The target is an anti-anti-sigma factor from Nocardioides.

Target sequence: MTTSVHTLSDVGATGDADGATIRLVGSFDARCTAEVRDALHALLAEHRTVVVDLAEVHGVDLTALRVLAAASHQAQREGHHVVLRGCGPAVRRLLHLSHLIRAVEVERVAVPA

Starting nanobody, numbered sequentially along its chain: EVQLLESGGGEVQPGGSLRLSCAASGSTFIVLDESWYRQAPGKQREWVSTIDVDGNTYYAESVKGRFTISRDNAKNTLYLQMSSLRAEDTAVYYCARTLPGLPPRSSAPTYWGQGTLVTVKP

Folding the sequences together gives this model.
Amino acid sequence: MTTSVHTLSDVGATGDADGATIRLVGSFDARCTAEVRDALHALLAEHRTVVVDLAEVHGVDLTALRVLAAASHQAQREGHHVVLRGCGPAVRRLLHLSHLIRAVEVERVAVPA
Amino acid sequence: EVQLLESGGGEVQPGGSLRLSCAASGSTFIVLDESWYRQAPGKQREWVSTIDVDGNTYYAESVKGRFTISRDNAKNTLYLQMSSLRAEDTAVYYCARTLPGLPPRSSAPTYWGQGTLVTVKP
């Protein structure tokens, strides 16, 4: 697991990466974990890398992060990647406190152009 | 959770026009594309059109030039303007929310509407 990542996205219909981006909004908690898990499975069947964009996530709980960690671990066993983008302070703090930071791949913060 | 409700279906003569609407309520956690599908009696459900979060539109070959997808974000409503209708367009039409980045044929929609029937009389 690393925190250094390449940005991959087909949001906006670019043709320069074999990847997809799933954008999450609001509170990322146990209420949406099944939906997120199912979406990741579907996208990983078609893409080597799936970026989970958390920039608009304002709340997070441990159950939700465990879903991402499990998806990331399973993806790596199959030669795929689940990469977290836009982890705010709350997400990063919970990843560290829960010891999940090494179980996920986190995209470096990009410097705006 | 998102709930989707289609309207605007009905009977129309060949060459006629209809506009389908899909009103959405509730909220989703995942940002999704907006799509139309249809299912004729005895056939598999097929993709018709998608509008993505950036406003790009995509159409099945069978409807290109005749159907136009659009949305009104203020009303949280998706539209399908159907023109030059043919008998083979007879189907139940469903709106859906679909994952970005999947091919239209292999997309597994996250949310579906209940459907609205369009009948093009012979």
């Amino acid at each position: 697991m690393t925190t250094s990542v390449h940005t991959l996205s087909d949001v906006g219909a670019t043709g320069d990466a074999d990847g997809a981006t799933i954008r999450l909004v609001g509170s990322f908690d146990a209420r949406c974990t099944a939906e997120v898990r199912d979406a990741l499975h579907a996208l990983l069947a078609e893409h080597r890398t799936v970026v989970v964009d958390l920039a608009e996530v304002h709340g997070v709980d441990l159950t939700a992060l465990r879903v991402l960690a499990a998806a990331s671990h399973q993806a790596q066993r199959e030669g795929h990647h689940v990469v977290l983008r836009g982890c705010g302070p709350a997400v990063r703090r919970l990843l560290h406190l829960s010891h999940l930071i090494r179980a996920v791949e986190v995209e470096r913060v990009a410097v705006p152009a | 959770e998102v709930q989707l409700l289609e309207s605007g279906g009905g009977e129309v003569q060949p060459g006629g026009s209809l506009r389908l609407s899909c009103a959405a309520s509730g909220s989703t956690f995942i940002v999704l594309d907006e799509s139309w599908y249809r299912q004729a009696p005895g056939k598999q459900r097929e993709w018709v059109s998608t509008i993505d979060v950036d406003g790009n539109t995509y159409y099945a070959e069978s409807v290109k030039g005749r159907f136009t997808i659009s949305r009104d974000n203020a009303k949280n409503t998706l539209y399908l303007q159907m023109s030059s209708l043919r008998a083979e367009d007879t189907a139940v039409y469903y709106c859906a929310r679909t994952l970005p980045g999947l091919p239209p044929r292999s997309s597994a929609p996250t949310y579906w509407g209940q459907g609205t029937l369009v009948t093009v009389k012979p």

All structures and binding outcomes here are computed predictions, not measurements.

## Trial 1: positions 30 and 102

With isoleucine 30 to glutamate and leucine 102 to threonine, does the binder hold the target more firmly? No, less firmly, by prediction.

In the starting binder, Ile30 in CDR1 rests against target Leu24, Glu35 and Val36, while Leu102 in CDR3 meets target Ala42, Leu43 and Glu46. The variant has no reliable pose, but an acid beside Glu35 and a smaller, polar residue beside Leu43 both seem poor matches. The start remains the parent sequence.

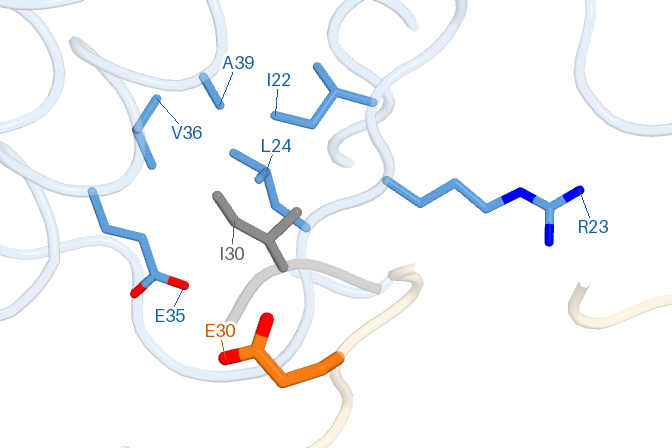
Isoleucine 30 to glutamate, overlaid on the parent pose, with the old side chain gray, the new one orange and target residues, including Leu24, Glu35 and Val36, blue. The close-ups each come from a single predicted structure, whose polar contacts are dashed; only those that persist from model to model count as bonds in the text.

## Trial 2: positions 54 and 103

Do aspartate 54 to tyrosine and proline 103 to tyrosine make a better, worse or equivalent binder? A worse one, as modelled.

Neither Asp54 in CDR2 nor Pro103 in CDR3 touches the target consistently, and the variant cannot be placed with confidence, so contacts leave the loss unexplained.

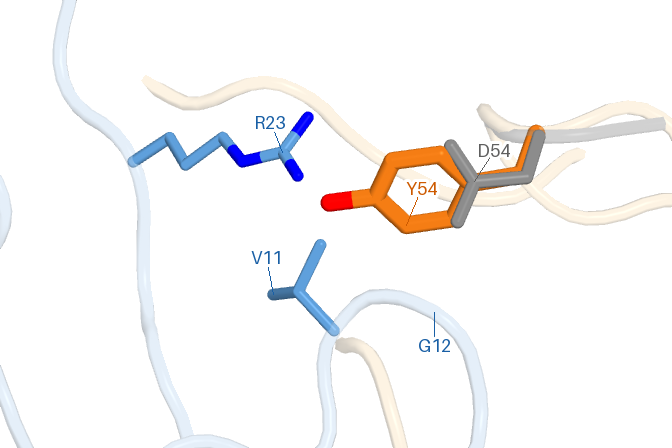
Aspartate 54 to tyrosine, overlaid on the parent pose, with target Val11, Gly12 and Arg23.

## Trial 3: positions 29, 54 and 101

What is the likely effect of phenylalanine 29 to serine, aspartate 54 to asparagine and glycine 101 to asparagine? A predicted gain in binding.

Binder Ser29 gives up most of the ring's packing, but still meets target Cys32, keeps the backbone hydrogen bond with Val25 and adds a bond to the backbone of Ser27. Binder Asn101 retains its backbone bond to target His47, and now also touches Ala20 and bonds to the backbone of Thr21. The pose shifts, bringing binder Val31 against target Val25, while Asn54 makes no lasting contact. The added hydrogen bonds may help, though no mutation is tested alone. All three enter the parent sequence.

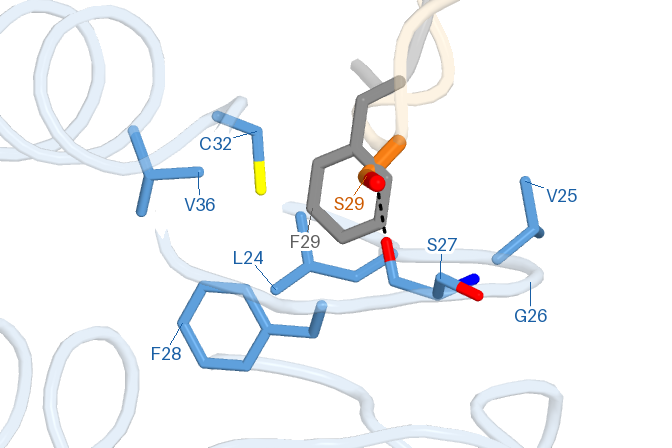
Phenylalanine 29 to serine, with target Val25, Ser27 and Cys32.

## Trial 4: positions 59 and 100

Would you expect tyrosine 59 to arginine and proline 100 to methionine to loosen the binder's hold? Yes, the computed hold loosens greatly.

Binder Tyr59 in CDR2 has no stable contact, and Pro100 only grazes target Thr21 and Leu43. No dependable pose emerges to explain the loss, although proline's rigid ring may help shape CDR3.

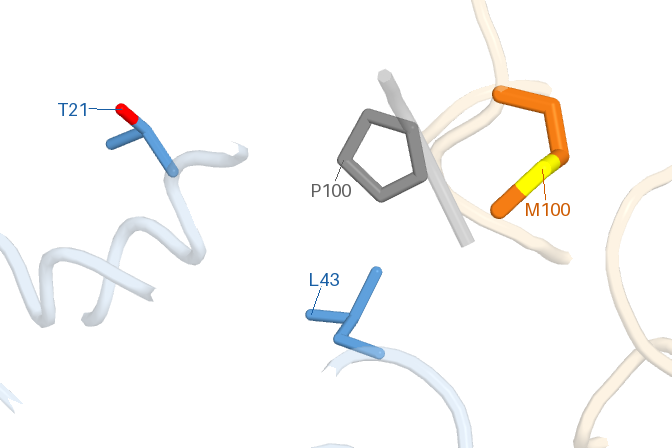
Proline 100 to methionine, overlaid on the parent pose, with target Thr21 and Leu43.

## Trial 5: positions 30 and 105

What do isoleucine 30 to methionine and arginine 105 to asparagine do to affinity? They leave predicted affinity about the same.

Binder Met30 lies against target Ile22, Leu24, Glu35 and Val36 just as isoleucine does, suggesting that this patch accepts another nonpolar chain of similar size. Binder position 105 has no regular partner either way. The pose moves, and binder Ser29 loses its bond to target Ser27. Neither mutation is kept.

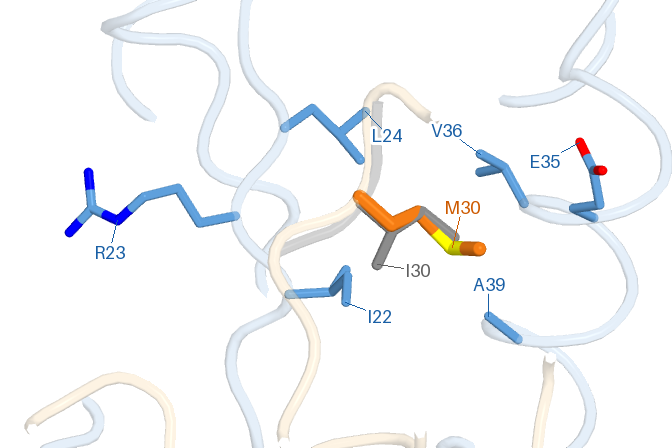
Isoleucine 30 to methionine, with target Ile22, Leu24, Glu35 and Val36.

## Trial 6: positions 56 and 102

Does the variant with asparagine 56 to aspartate and leucine 102 to asparagine retain less affinity than the parent sequence? Yes, it is predicted to retain less.

Binder Leu102 sits against target Leu43 and Glu46, whereas Asn102 merely brushes Asp16 in an altered pose. Binder Asn101 also loses its bond to target His47. The binder's Asp56, Thr57 and Tyr58 gain contacts around target Ser4 and His6, including hydrogen bonds, but these apparently cannot make up for the CDR3 losses.

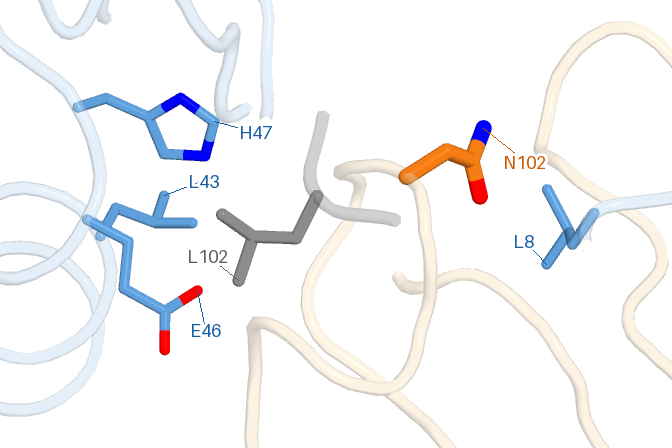
Leucine 102 to asparagine, with target Leu43, Glu46 and His47.

## Trial 7: positions 28 and 58

Given threonine 28 to aspartate and tyrosine 58 to glutamate, would the binder grip more firmly? No, the modelled grip is weaker.

As the binder shifts, its residue 28 trades a faint contact with target Glu35 for one with Val25, and its residue 58 still has no steady partner. Repulsion between the new aspartate and Glu35 is possible, but the contacts offer no clear cause.

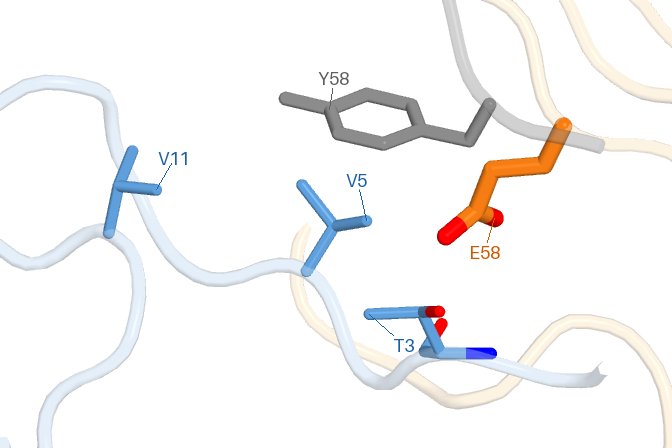
Tyrosine 58 to glutamate, with target Thr3, Val5 and Val11.

## Trial 8: positions 29 and 100

Is the binder better, worse or equivalent with serine 29 to glutamate and proline 100 to tyrosine? Far worse, according to the prediction.

Binder Ser29 hydrogen-bonds to the target loop at Val25 and Ser27, where a longer, charged chain may fit badly. Replacing Pro100 again accompanies a large loss, consistent with a role in shaping CDR3. Without a trustworthy pose, both explanations are tentative.

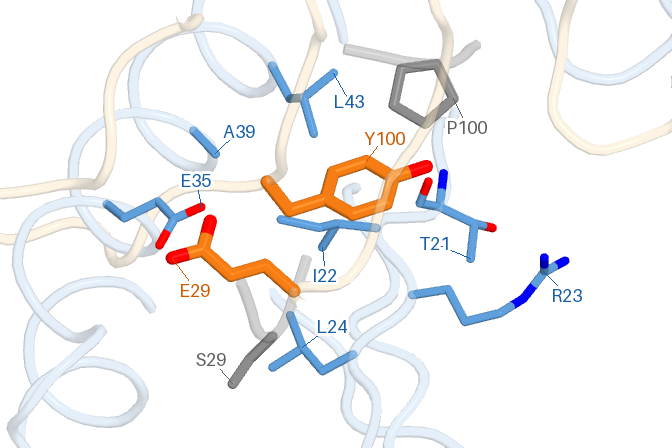
Proline 100 to tyrosine and serine 29 to glutamate, overlaid on the parent pose, with target Thr21, Leu24, Glu35 and Leu43.

## Trial 9: positions 56 and 99

What is likely to follow from asparagine 56 to aspartate and leucine 99 to methionine? A loss in computed binding.

Binder Met99 keeps leucine's contacts with Ala39 and Leu43 on the target helix and also reaches Ile22 as the pose adjusts. Binder Asp56 finds no lasting partner this time. The contacts do not account for the loss, and the extra one evidently guarantees no gain.

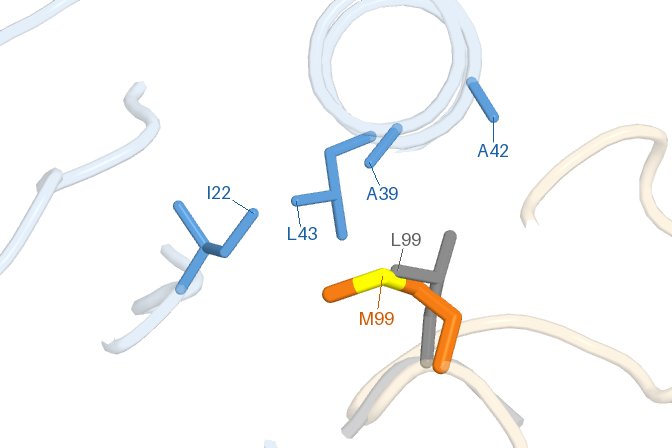
Leucine 99 to methionine, with target Ile22, Ala39 and Leu43.

## Trial 10: positions 57 and 111

Should threonine 57 to arginine and tyrosine 111 to phenylalanine loosen the hold? Yes, it is expected to loosen.

Tyr111 in the binder's CDR3 hydrogen-bonds to target Glu35. Phenylalanine lacks the hydroxyl and only skims that glutamate in a shifted pose. Binder position 57 makes no consistent contact before or after, so the missing bond is the more plausible cause, though the arginine may contribute.

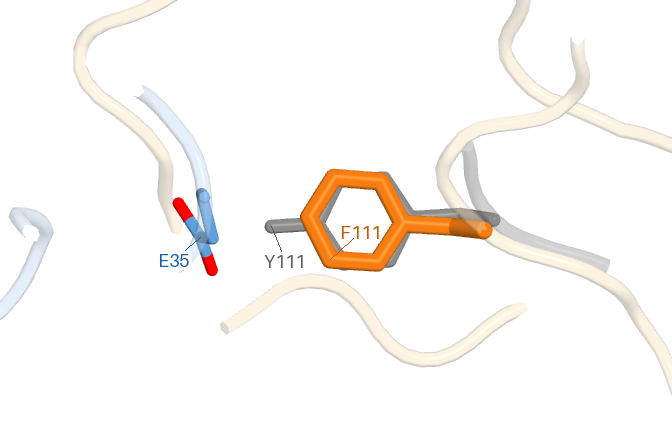
Tyrosine 111 to phenylalanine, with target Glu35.

## Trial 11: positions 54 and 109

How do asparagine 54 to aspartate and proline 109 to phenylalanine affect affinity? They raise the predicted affinity.

Binder Pro109 has no stable contact, but in the new pose Phe109 settles against target Ala39, whose small side chain plausibly leaves room for a ring on the helix surface. The binder's restored Asp54 lightly touches the oppositely charged target Arg23. Either may help, and both join the parent sequence.

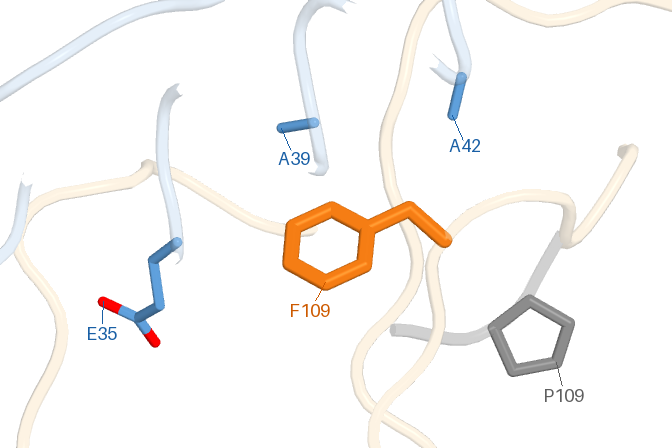
Proline 109 to phenylalanine, with the old binder overlaid on the new pose, and target Glu35, Ala39 and Ala42.

## Trial 12: positions 29 and 101

Do serine 29 to leucine and asparagine 101 to glycine leave less affinity than the parent sequence has? No, the modelled affinity is higher.

Binder Leu29 loses serine's bond to target Ser27 but keeps the backbone bond with Val25 and nestles among Leu24, Gly26, Phe28 and Cys32. Binder Gly101 retains only its backbone bond to target His47. The pose shifts, and a bond between binder Thr28 and target Glu35 disappears. Broader nonpolar packing may outweigh the lost hydrogen bonds, and glycine may also ease the bend of CDR3. Both mutations pass into the parent sequence.

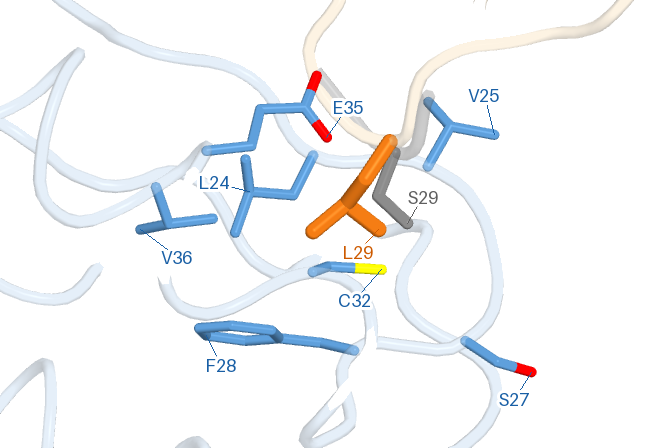
Serine 29 to leucine, with target Leu24, Val25, Phe28 and Cys32.

## Trial 13: positions 28 and 31

Would threonine 28 to lysine and valine 31 to serine give a firmer hold? No, the predicted hold is much weaker.

Binder Ser31 keeps the backbone pairing with target Arg23 and adds a hydrogen bond there, but loses valine's packing against Val25. Binder Lys28 scarcely reaches target Val25, where threonine grazes Glu35. In the altered pose, binder Leu29 leaves target Gly26 and binder Tyr111 loses its bond to Glu35. A new hydrogen bond from binder Ser27 to Glu35 and a salt bridge from binder Asp54 to Arg23 seem too little to compensate.

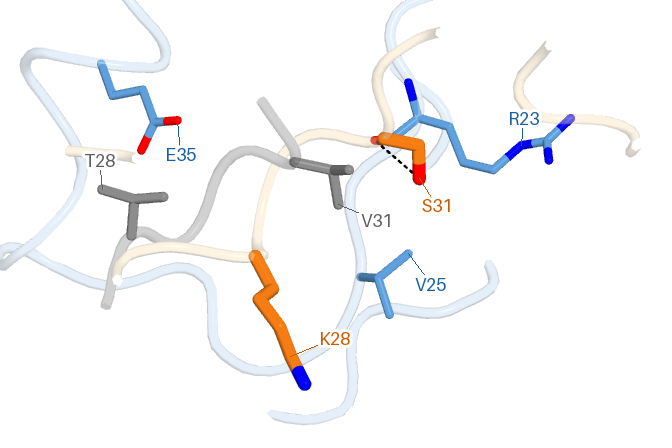
Valine 31 to serine and threonine 28 to lysine, with target Arg23, Val25 and Glu35.

## Trial 14: positions 31 and 101

Do valine 31 to aspartate and glycine 101 to tryptophan leave the binder better, worse or equivalent? Much worse, as computed.

The variant's placement is uncertain. Aspartate puts a charge where binder Val31 covers target Val25 and Arg23, and tryptophan may crowd the spot where binder Gly101 bonds to target His47. Either could be responsible.

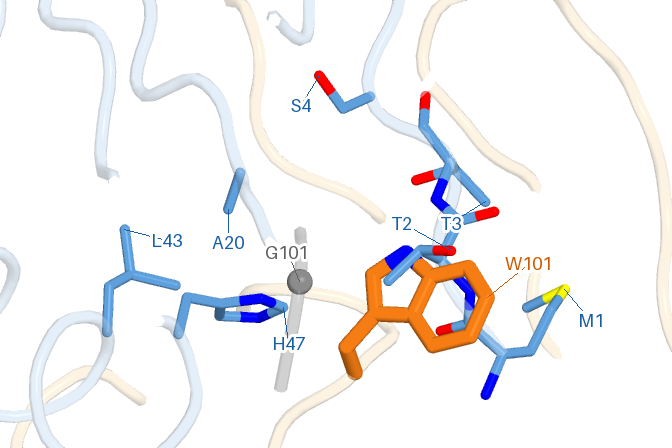
Glycine 101 to tryptophan, overlaid on the parent pose, with target Ala20, Leu43 and His47.

## Trial 15: positions 29 and 31

What is the probable effect of leucine 29 to serine and valine 31 to arginine? A drop in predicted binding.

Binder Arg31 preserves valine's contacts and adds a salt bridge with target Glu56. The shifted binder also gains hydrogen bonds to target Glu35 and a salt bridge to Arg23. However, binder Ser29 gives up target Leu24, Gly26 and Phe28, and binder Ile30 loses Leu24 too. Nonpolar packing here appears worth more than the added polar contacts.

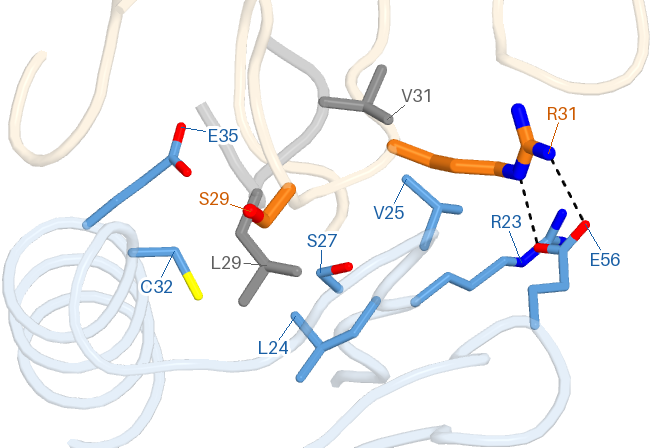
Leucine 29 to serine and valine 31 to arginine, with target Arg23, Leu24, Cys32 and Glu56.

## Trial 16: positions 30 and 101

Would you expect isoleucine 30 to tyrosine and glycine 101 to serine to loosen the grip? Yes, the modelled grip loosens sharply.

No convincing pose is found. Tyrosine may be too bulky for the space binder Ile30 fills between target Leu24 and Val36. Serine could disturb the bond from binder position 101 to target His47, although the larger asparagine preserves it in trial 3.

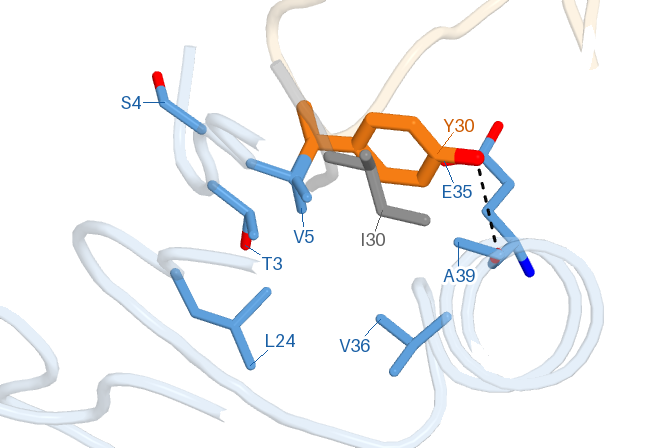
Isoleucine 30 to tyrosine, with target Leu24, Glu35 and Val36.

## Trial 17: positions 30, 52 and 101

What happens to affinity with isoleucine 30 to tyrosine, aspartate 52 to serine and glycine 101 to leucine? It falls steeply in the prediction.

Binder Asp52 in CDR2 has no regular contact to lose, and the pose is again unresolved. Crowding by Tyr30 near target Leu24 and Val36 remains plausible, but both variants carrying it also replace binder Gly101, so the effects cannot be separated.

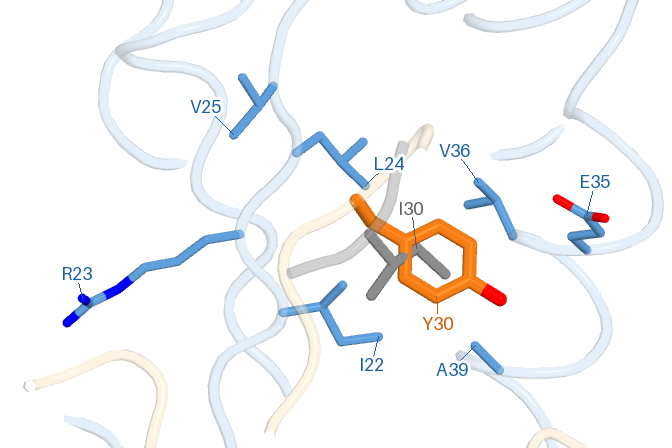
Isoleucine 30 to tyrosine, with target Ile22, Leu24 and Val36.

## What the predictions favor

The best design is the variant from trial 12: EVQLLESGGGEVQPGGSLRLSCAASGSTLIVLDESWYRQAPGKQREWVSTIDVDGNTYYAESVKGRFTISRDNAKNTLYLQMSSLRAEDTAVYYCARTLPGLPPRSSAFTYWGQGTLVTVKP

It is predicted to bind far better than the start, with a confidently modelled interface. Because positions 54 and 101 return to their original residues, its net mutations are phenylalanine 29 to leucine and proline 109 to phenylalanine.

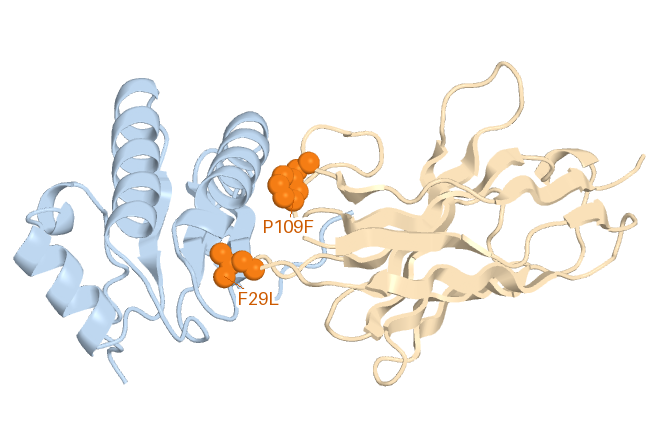
The whole final complex, with the target pale blue, the binder pale orange and the side chains that differ from the start as orange spheres.

In the binder's CDR1, the predictions favor medium-sized nonpolar side chains: leucine at 29 against target Leu24, Phe28 and Cys32, isoleucine or methionine at 30 between the target's strand and helix, and valine at 31. Backbone hydrogen bonds tie this stretch to target Arg23 and Val25.

In CDR3, they favor nonpolar Leu99, Leu102 and Phe109 along the target helix from Glu35 to Glu46, supported by binder Pro103 and Ala108. They also favor the hydroxyl of Tyr111 for target Glu35, proline at 100, and glycine at 101 for the backbone bond to target His47, with asparagine tolerated there.

Since mutations always come in groups, the warnings are inferences: avoid acids at binder positions 29 to 31, tyrosine at 30, bulky hydrophobic residues at 101, small polar residues at 31 or 102, and the loss of Pro100. Extra hydrogen bonds and salt bridges do not reliably repay lost nonpolar packing in these predictions.